# Fitting a minibinder to a bifunctional nuclease family protein

An exposed strand edge poses a double chemical problem: its backbone offers hydrogen bonds that demand precise alignment, while the side chains around it demand a matching shape. The target, a bifunctional nuclease family protein from Pseudonocardia sp., presents such edges to a 63-residue minibinder.

Target sequence, possibly one domain of the protein: MRDVDLFAVGLDVHERQPLLLLREVAGLRRLLPIWVGVPEANAIELERHHAQLPRPMTHQLVGQIVESFDRRLEQVCITSLRAGLFHAELIFDSGVRVSSRASDAVAVALHQRAPIRVEDSVLDEAGLSNAQVVSVDQPEEGIDAGSQAEELERFRRFLDTTSPEDFDTD

Starting binder: MKIIILEFKKTEEGYKRALEVAEEILKDVENRKKYKKVRVLMVTPPEDENKIYLLVALEPKKQ

Computed backbone of the complex, before any changes:
Amino acid sequence: MRDVDLFAVGLDVHERQPLLLLREVAGLRRLLPIWVGVPEANAIELERHHAQLPRPMTHQLVGQIVESFDRRLEQVCITSLRAGLFHAELIFDSGVRVSSRASDAVAVALHQRAPIRVEDSVLDEAGLSNAQVVSVDQPEEGIDAGSQAEELERFRRFLDTTSPEDFDTD
Amino acid sequence: MKIIILEFKKTEEGYKRALEVAEEILKDVENRKKYKKVRVLMVTPPEDENKIYLLVALEPKKQ
Repeated sequence: MRDVDLFAVGLDVHERQPLLLLREVAGLRRLLPIWVGVPEANAIELERHHAQLPRPMTHQLVGQIVESFDRRLEQVCITSLRAGLFHAELIFDSGVRVSSRASDAVAVALHQRAPIRVEDSVLDEAGLSNAQVVSVDQPEEGIDAGSQAEELERFRRFLDTTSPEDFDTD
Repeated sequence: MKIIILEFKKTEEGYKRALEVAEEILKDVENRKKYKKVRVLMVTPPEDENKIYLLVALEPKKQ
């Protein structure tokens, strides 16, 4: 089981679907993408930025209910990936485990400041490693420069077809 | 699996360029027919507020 934190919230451009990107705190520092809905992504962005709301969001209300019964969320764990679905558990100080969607578990954990952990088998199956960073303004030497230059050239051909209105604003 | 990260400035123009490059990559991968699966993820890392990343994950086709 590996400790992870929220590295980023992002968008799958082709599927037009939000995602969470979790990162191993130590070791291989793999990235774990978890596709989520717009409401879940918004909830997590608000938690990540510590937004103050007049009424609690559902994930915040869950934390308040837990505290009202004198309990504490000790951790969440992304336990398995089956048929494309991430399964998670909320693990309480009582030893009780509650099944949850991975997105909900992450949102509640961020609000409660509880550790987020992932089973090794999930990271082995869905973890992303061996990332290479390439700047659009300065291609790196030692990388297939022909392939990258070709990608950038095509970017210019599409400049006239994309408008600022193609970006969503909240 | 092959993973490439492209950096863009976090400006309105940078978002526009990132989206255009992402769409071009998706089209190019389809036309080249050597990759089984492609994902292009546009993310903003929290430690660098001035950058947008495109994370391109490519799964090559097996023979």

At the start, the binder's first strand pairs with target Gln132 and Val134, and its second with target Leu11 and Val13. All structures and outcomes here come from computation, not laboratory measurement. Each mutant is compared with the parent, the best design so far.

## Leucine 6 to glutamine

Problem: Might this mutant be expected to bind more poorly?

Solution: Yes, poorer binding is expected, so the parent stays. Binder Leu6, in the first strand, rests against target Val134. Glutamine's polar amide may suit that hydrocarbon neighbour less well, but the mutant cannot be placed reliably, leaving its contacts unknown.

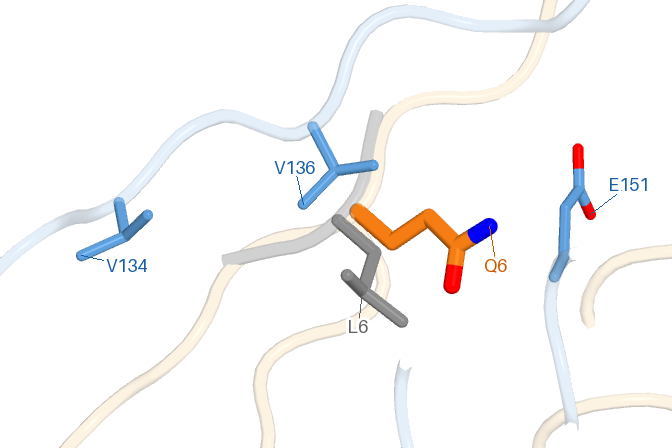
Leucine 6 to glutamine near target Val134, Val136 and Glu151, with the old side chain gray, the new one orange and target residues blue. Only one of the repeated predictions is pictured each time, with dashes for its possible hydrogen bonds; the discussion ignores those that don't recur across predictions.

## Alanine 22 to tyrosine, valine 43 to tryptophan, glutamate 47 to tryptophan

Problem: Would you regret ordering this mutant?

Solution: Probably; predicted binding worsens, and the parent stays. Binder Ala22, in the helix, meets target Val13; second-strand Val43 meets target Ala8 and Gly10; loop Glu47 grazes target Phe7. Three large aromatics may crowd this surface, but the mutant's placement is uncertain and no substitution can be singled out.

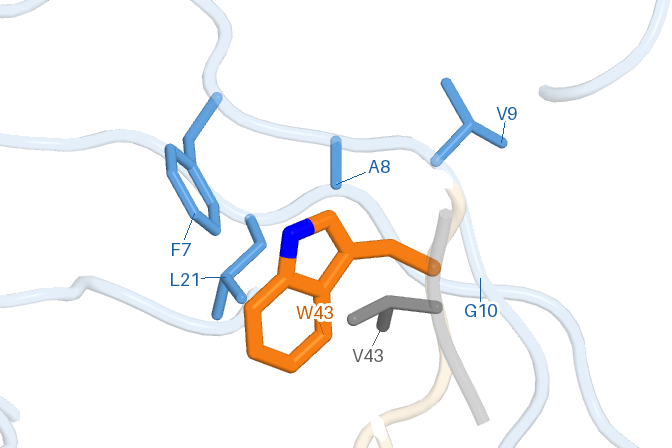
Valine 43 to tryptophan, overlaid on the parent's pose, with target Phe7 through Gly10 and Leu21.

## Lysine 16 to glutamate, lysine 27 to glutamate

Problem: Which should bind more strongly, mutant or parent?

Solution: Neither; the predictions look equivalent, and the parent stays. Neither helix lysine contacts the target consistently, which may explain why charge reversal is tolerated, although the mutant has no dependable pose.

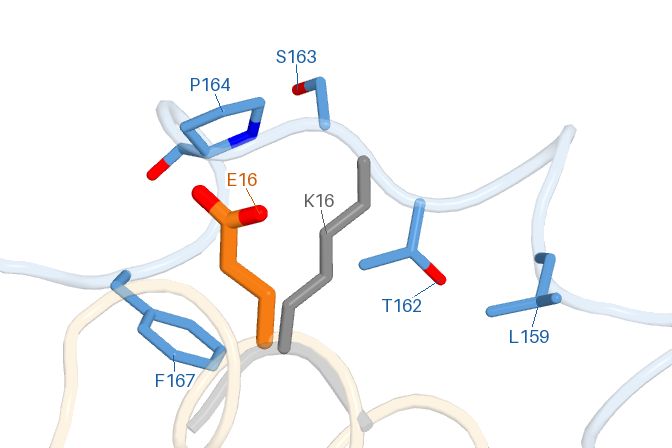
Lysine 16 to glutamate, overlaid on the parent's pose, with target Leu159, Thr162 and Phe167.

## Proline 46 to valine

Problem: Should we expect weaker binding from this substitution?

Solution: No; it is predicted to bind better and becomes the parent. Binder Pro46, in the loop after the second strand, lies against target Phe7. Valine keeps that contact, reaches target Leu6 and Arg48, and makes a backbone hydrogen bond with target Phe7.

The pose shifts: binder Thr44 pairs with target Val9, and binder Val43 gains target Val9 and Leu21, while binder Leu26 leaves target His14. Valine has the backbone NH that proline lacks, which probably lets the strand pairing extend.

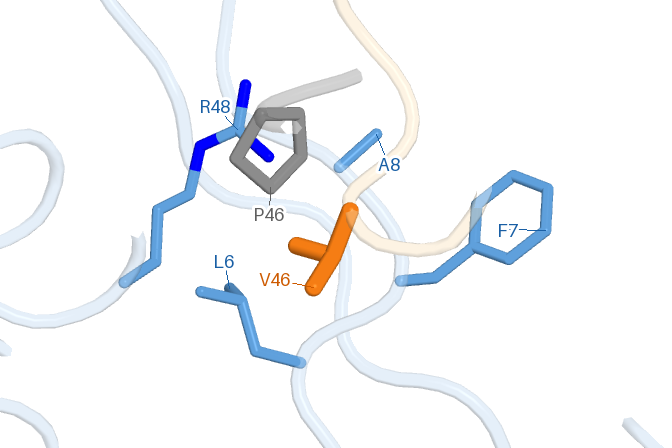
Proline 46 to valine with target Leu6, Phe7, Ala8 and Arg48.

## Lysine 2 to valine, phenylalanine 8 to histidine

Problem: Is this pair something you would regret ordering?

Solution: Not really; predicted binding is about the same, and the parent stays. In the first strand, position 2 trades a glancing contact with target Thr162 for packing against target Phe167. Position 8 trades packing against target Gln138 and Glu151 for a hydrogen bond to the latter. Binder Ile5 loses its backbone bond to target Gln132, so gains and losses may cancel.

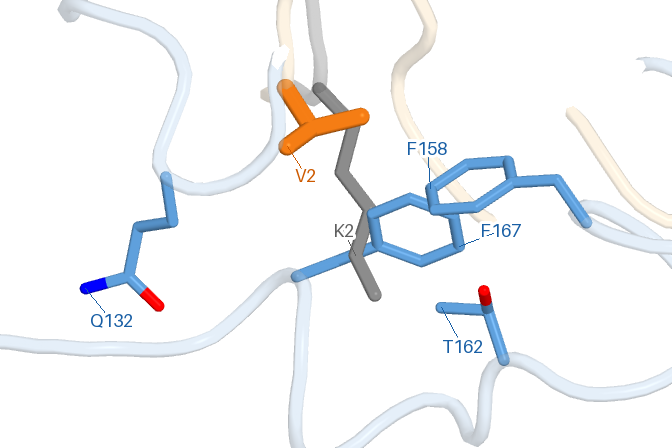
Lysine 2 to valine with target Gln132, Phe158, Thr162 and Phe167.

## Lysine 34 to arginine

Problem: How does this mutant rank against the parent?

Solution: They look equivalent in predicted binding, so the parent stays. Binder Lys34, in a loop, only brushes target Leu159 and Glu165. Arginine hydrogen-bonds to the backbone of target Leu159 and Thr162, but binder Asp28 loses its salt bridge to target Arg156, possibly offsetting the gain.

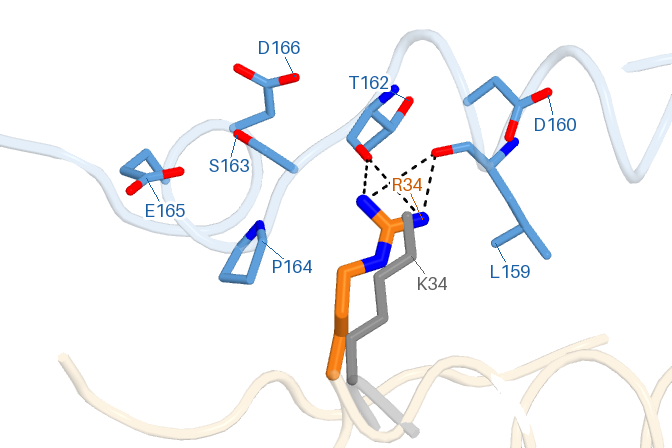
Lysine 34 to arginine with target Leu159, Thr162, Glu165 and neighbours.

## Lysine 10 to asparagine, valine 21 to leucine, glutamine 63 to asparagine

Problem: Might this mutant be expected to bind more poorly?

Solution: No; better binding is predicted, and all three substitutions carry forward. In the binder's helix, Val21 hardly reaches target Glu151 and Leu152, whereas the longer leucine packs against both. Replacing loop Lys10 removes a positive charge near target Arg48, and terminal position 63 loses a faint contact with target Glu165. Binder Arg17 also gains a hydrogen bond to target Ser147. Fuller packing and less repulsion are both plausible causes, but neither is isolated.

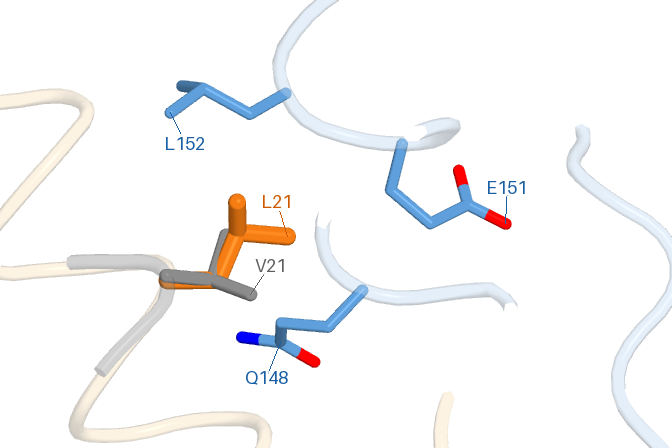
Valine 21 to leucine with target Gln148, Glu151 and Leu152.

## Leucine 21 to serine

Problem: Would ordering this substitution bring regret?

Solution: Probably; computed binding gets worse, so leucine stays. Serine gives up the packing against target Glu151 and only skims target Leu152. A short polar side chain seems unable to span the gap between the helices, and new contacts elsewhere do not make up the difference.

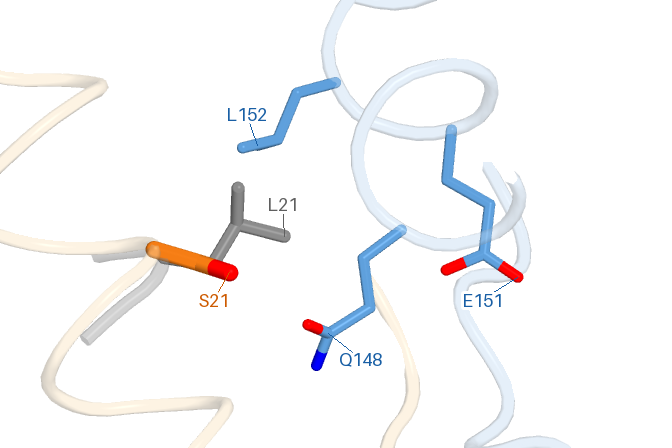
Leucine 21 to serine with target Gln148, Glu151 and Leu152.

## Lysine 9 to tyrosine, leucine 26 to tryptophan, proline 60 to glutamate

Problem: Which is the stronger predicted binder, mutant or parent?

Solution: Neither; they come out alike, and the parent stays. In the binder's first strand, Tyr9 leans on target Gln138, where lysine only grazed target Glu140 and Glu141. Helix position 26 meets target His14 with either side chain. Third-strand Glu60 loses proline's packing against target Pro164 and Phe167, perhaps cancelling the tyrosine's contribution.

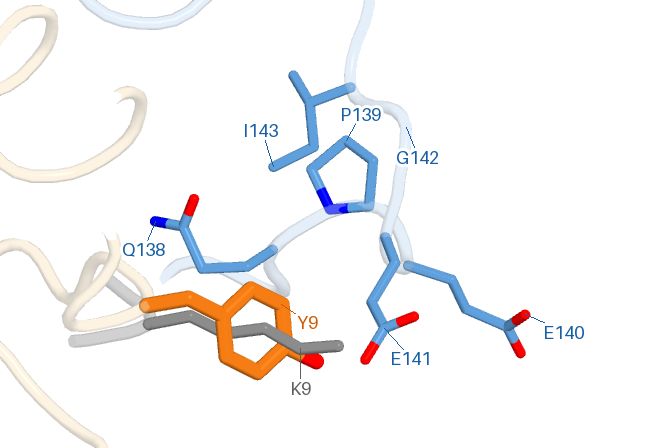
Lysine 9 to tyrosine with target Gln138 through Ile143.

## Isoleucine 25 to arginine

Problem: Is poorer binding to be expected here?

Solution: Yes, far poorer binding is predicted, and the parent stays. Binder Ile25, in the helix, sits against target Phe155. Arginine finds no lasting partner, and neighbouring binder Leu26 and Asp28 lose their packing against target His14 and Arg156. A charged group is costly to bury, which may unsettle this whole stretch of the interface.

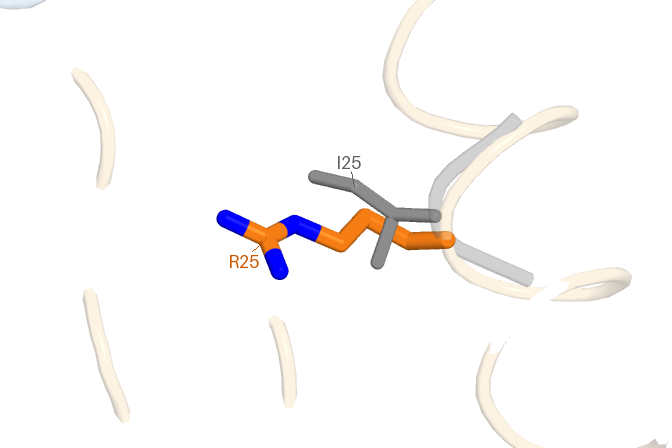
Isoleucine 25 to arginine, with the parent overlaid on the mutant's pose and no target residue near enough to draw.

## Isoleucine 25 to valine

Problem: Would you regret ordering valine instead?

Solution: Not really; predicted binding is essentially unchanged, and isoleucine stays. Valine is one carbon smaller but still meets target Phe155, although binder Leu21 loses contact with target Glu151. Together with the arginine mutant, this suggests that hydrophobic character matters more here than exact size.

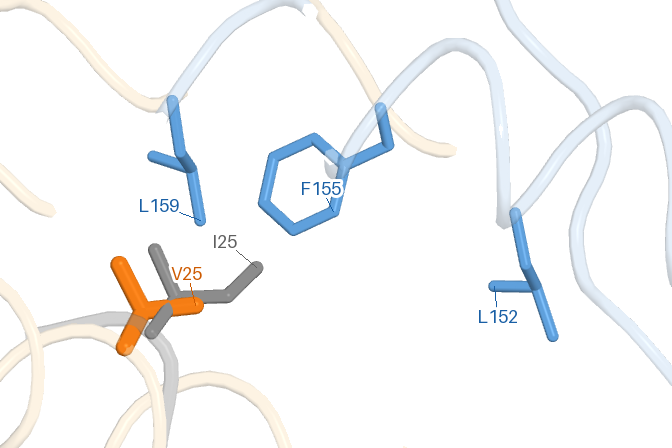
Isoleucine 25 to valine with target Leu152, Phe155 and Leu159.

## Isoleucine 5 to aspartate, lysine 9 to tyrosine, leucine 41 to isoleucine

Problem: Rank this mutant against the parent: which should bind more strongly?

Solution: The parent, by a wide predicted margin, so it stays. Binder Ile5 pairs with the backbone of target Gln132, while aspartate makes only faint contact there. Second-strand position 41 keeps target Leu19 but loses target Asp12, and binder Tyr9 gains target Pro139.

Tyrosine 9 was tolerated in an earlier combination. Aspartate, charged and poorly suited to strands, is the likeliest culprit, though it is not tested alone.

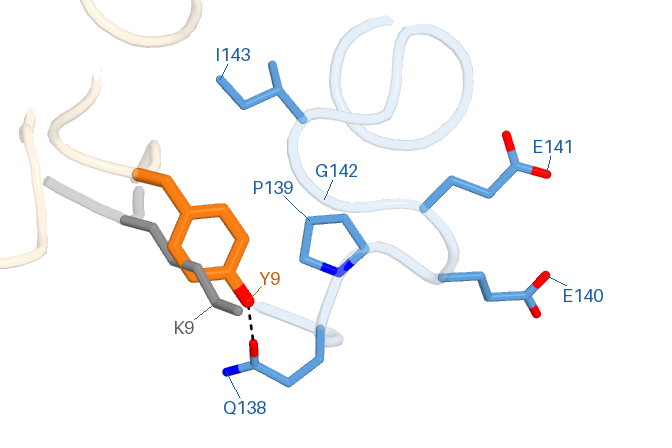
Lysine 9 to tyrosine in this triple mutant, with target Gln138 through Ile143.

## Isoleucine 3 to leucine, glutamate 13 to valine

Problem: Might these substitutions be expected to weaken binding?

Solution: No; similar binding is predicted, and the parent stays. In the binder's first strand, Leu3 loses target Leu128 but preserves the contact with target Ala131 and the backbone bond to target Gln132. Helix position 13 scarcely reaches the target in either form, so its chemistry probably matters little.

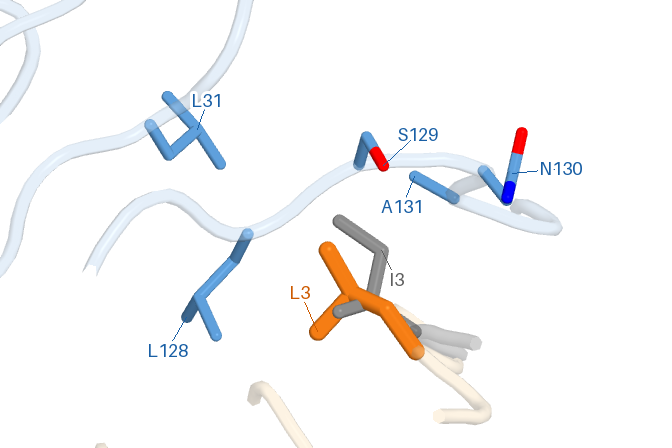
Isoleucine 3 to leucine with target Leu31 and Leu128 through Ala131.

## Valine 46 to isoleucine

Problem: Is this a mutant you would regret ordering?

Solution: Not really; modelled binding holds level, and valine stays. Isoleucine retains the loop's contacts with target Leu6, Phe7 and Arg48 and adds target Ala8. Both residues form the backbone bond to target Phe7, which seems to count for more than an extra carbon.

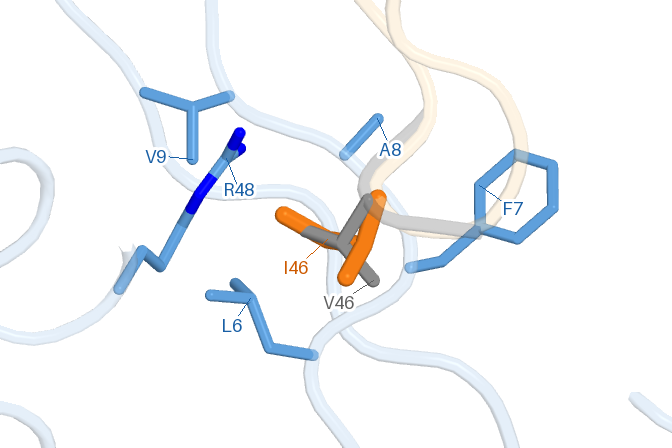
Valine 46 to isoleucine with target Leu6 through Val9 and Arg48.

## Arginine 17 to proline, arginine 32 to tyrosine

Problem: Which should hold the target more strongly, mutant or parent?

Solution: The parent is predicted stronger and stays. In the binder's helix, Arg17 hydrogen-bonds to target Gln138, Ser147 and Gln148; proline merely brushes the last and may distort the helix. Binder Tyr32 keeps arginine's contact with target Leu159 but loses its salt bridge to target Asp160. Either loss could be responsible.

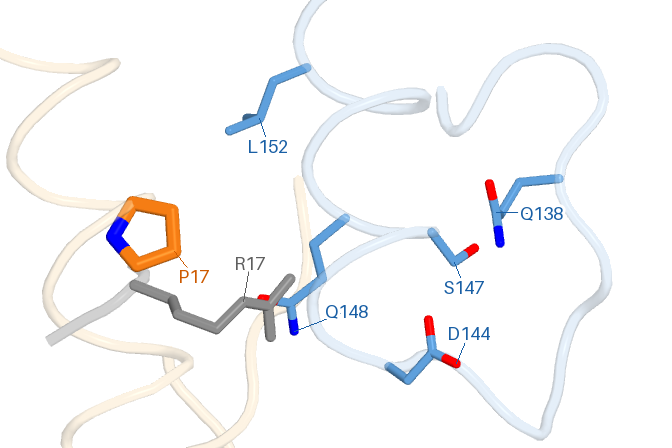
Arginine 17 to proline with target Gln138, Ser147, Gln148 and neighbours.

## Arginine 17 to threonine, valine 43 to tryptophan

Problem: Should we expect this pair to bind more poorly?

Solution: Yes, weaker binding is expected, and the parent stays. Binder Thr17 makes none of arginine's hydrogen bonds to the target. Binder Trp43 keeps target Ala8 and Leu21 and gains target Phe7, but loses target Val9 and Gly10. Next door, binder Thr44 loses its backbone bond to target Val9, suggesting that the bulky ring pries the strands apart. Both mutants containing this tryptophan fare worse, but neither isolates it.

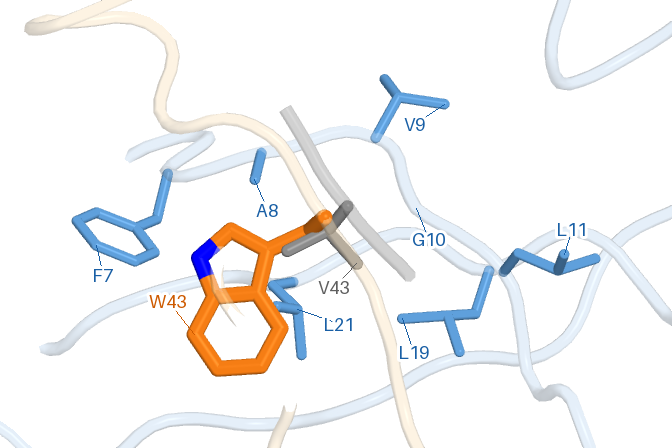
Valine 43 to tryptophan with target Phe7 through Leu11, Leu19 and Leu21.

## Proline 45 to isoleucine

Problem: Would you come to regret ordering this one?

Solution: Probably; predicted binding is far worse, so proline stays. Binder Pro45 ends the second strand and only grazes target Phe7 and Ala8, and the mutant cannot be placed with confidence. Contacts do not explain so large a loss; proline's rigid ring may hold the backbone in a useful shape.

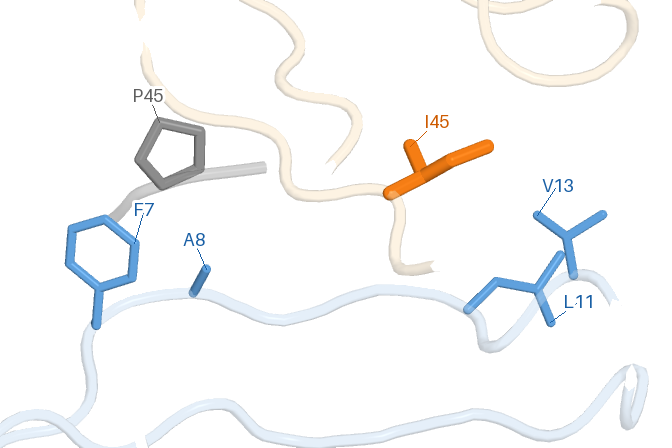
Proline 45 to isoleucine, overlaid on the parent's pose, with target Phe7, Ala8, Leu11 and Val13.

## Leucine 21 to asparagine

Problem: How does this mutant rank against the parent?

Solution: The parent is predicted to bind more strongly and stays. Asparagine loses leucine's packing against target Glu151 and Leu152 and just skims target Gln148. It is close to leucine in size yet fares worse, as serine does, suggesting that this helix position needs nonpolar surface as well as reach.

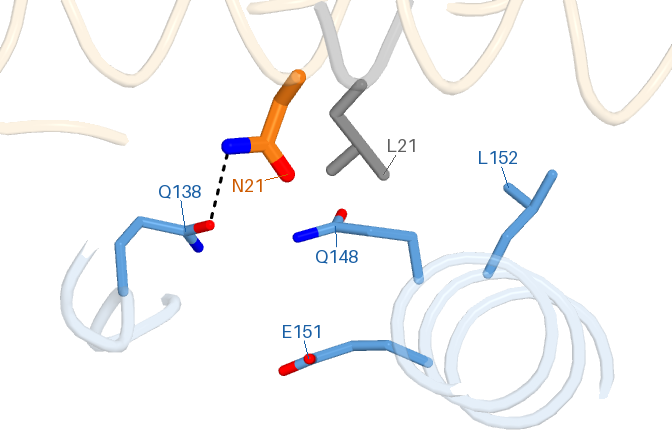
Leucine 21 to asparagine with target Gln138, Gln148, Glu151 and Leu152.

## Lysine 2 to leucine, isoleucine 3 to valine

Problem: Might this mutant be expected to bind more poorly?

Solution: No; it is predicted to bind better and becomes the parent. In the binder's first strand, Leu2 keeps lysine's contact with target Phe167 and adds target Gln132. Binder Val3 keeps target Ala131 but loses target Leu128 and the backbone bond to target Gln132, while binder Ala57 picks up target Leu128. Hydrophobic repacking may outweigh the lost bond, but neither substitution can take sole credit.

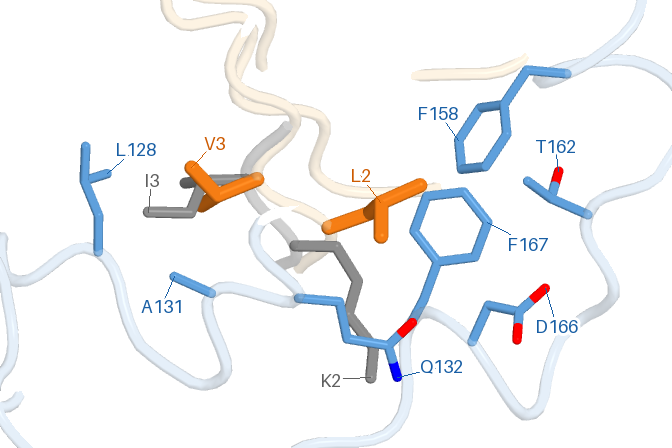
Lysine 2 to leucine and isoleucine 3 to valine with target Leu128, Ala131, Gln132 and Phe167.

## What this target wants from a binder

That last mutant is the best overall, with a confidently modelled interface and far better predicted binding than the start. Its new residues are Leu2, Val3, Asn10, Leu21, Val46 and Asn63.

Final binder: MLVIILEFKNTEEGYKRALELAEEILKDVENRKKYKKVRVLMVTPVEDENKIYLLVALEPKKN

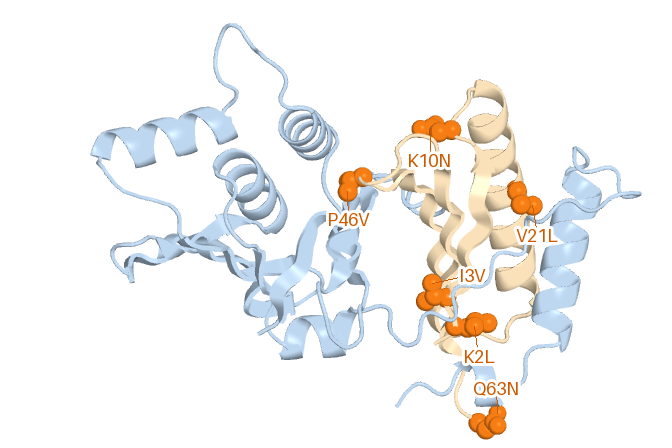
The final complex, with the target pale blue, the binder pale orange and side chains that differ from the start as orange spheres.

The predictions favor extended backbone pairing, with binder Val40, Met42, Thr44 and Val46 bonded to target Val13, Leu11, Val9 and Phe7. Along this edge they favor valine or isoleucine at binder position 46, proline at 45 and probably a compact side chain at 43.

On the binder's helix, they favor leucine at 21 against target Leu152, and isoleucine or valine at 25 against target Phe155. Binder Arg17 and Arg32, which end up in salt bridges with target Glu151 and Asp160, appear worth keeping. On the first strand, they favor aliphatic side chains at 2, 3, 5 and 6, facing target Phe167, Ala131, Val133 and Val136.

The predictions argue against the polar or charged replacements tried at binder positions 6, 21 and 25, against proline at 46, and against isoleucine at 45. With less certainty, since each comes with other substitutions, they also discourage aspartate at 5, tryptophan at 43 and the loss of arginine at 17.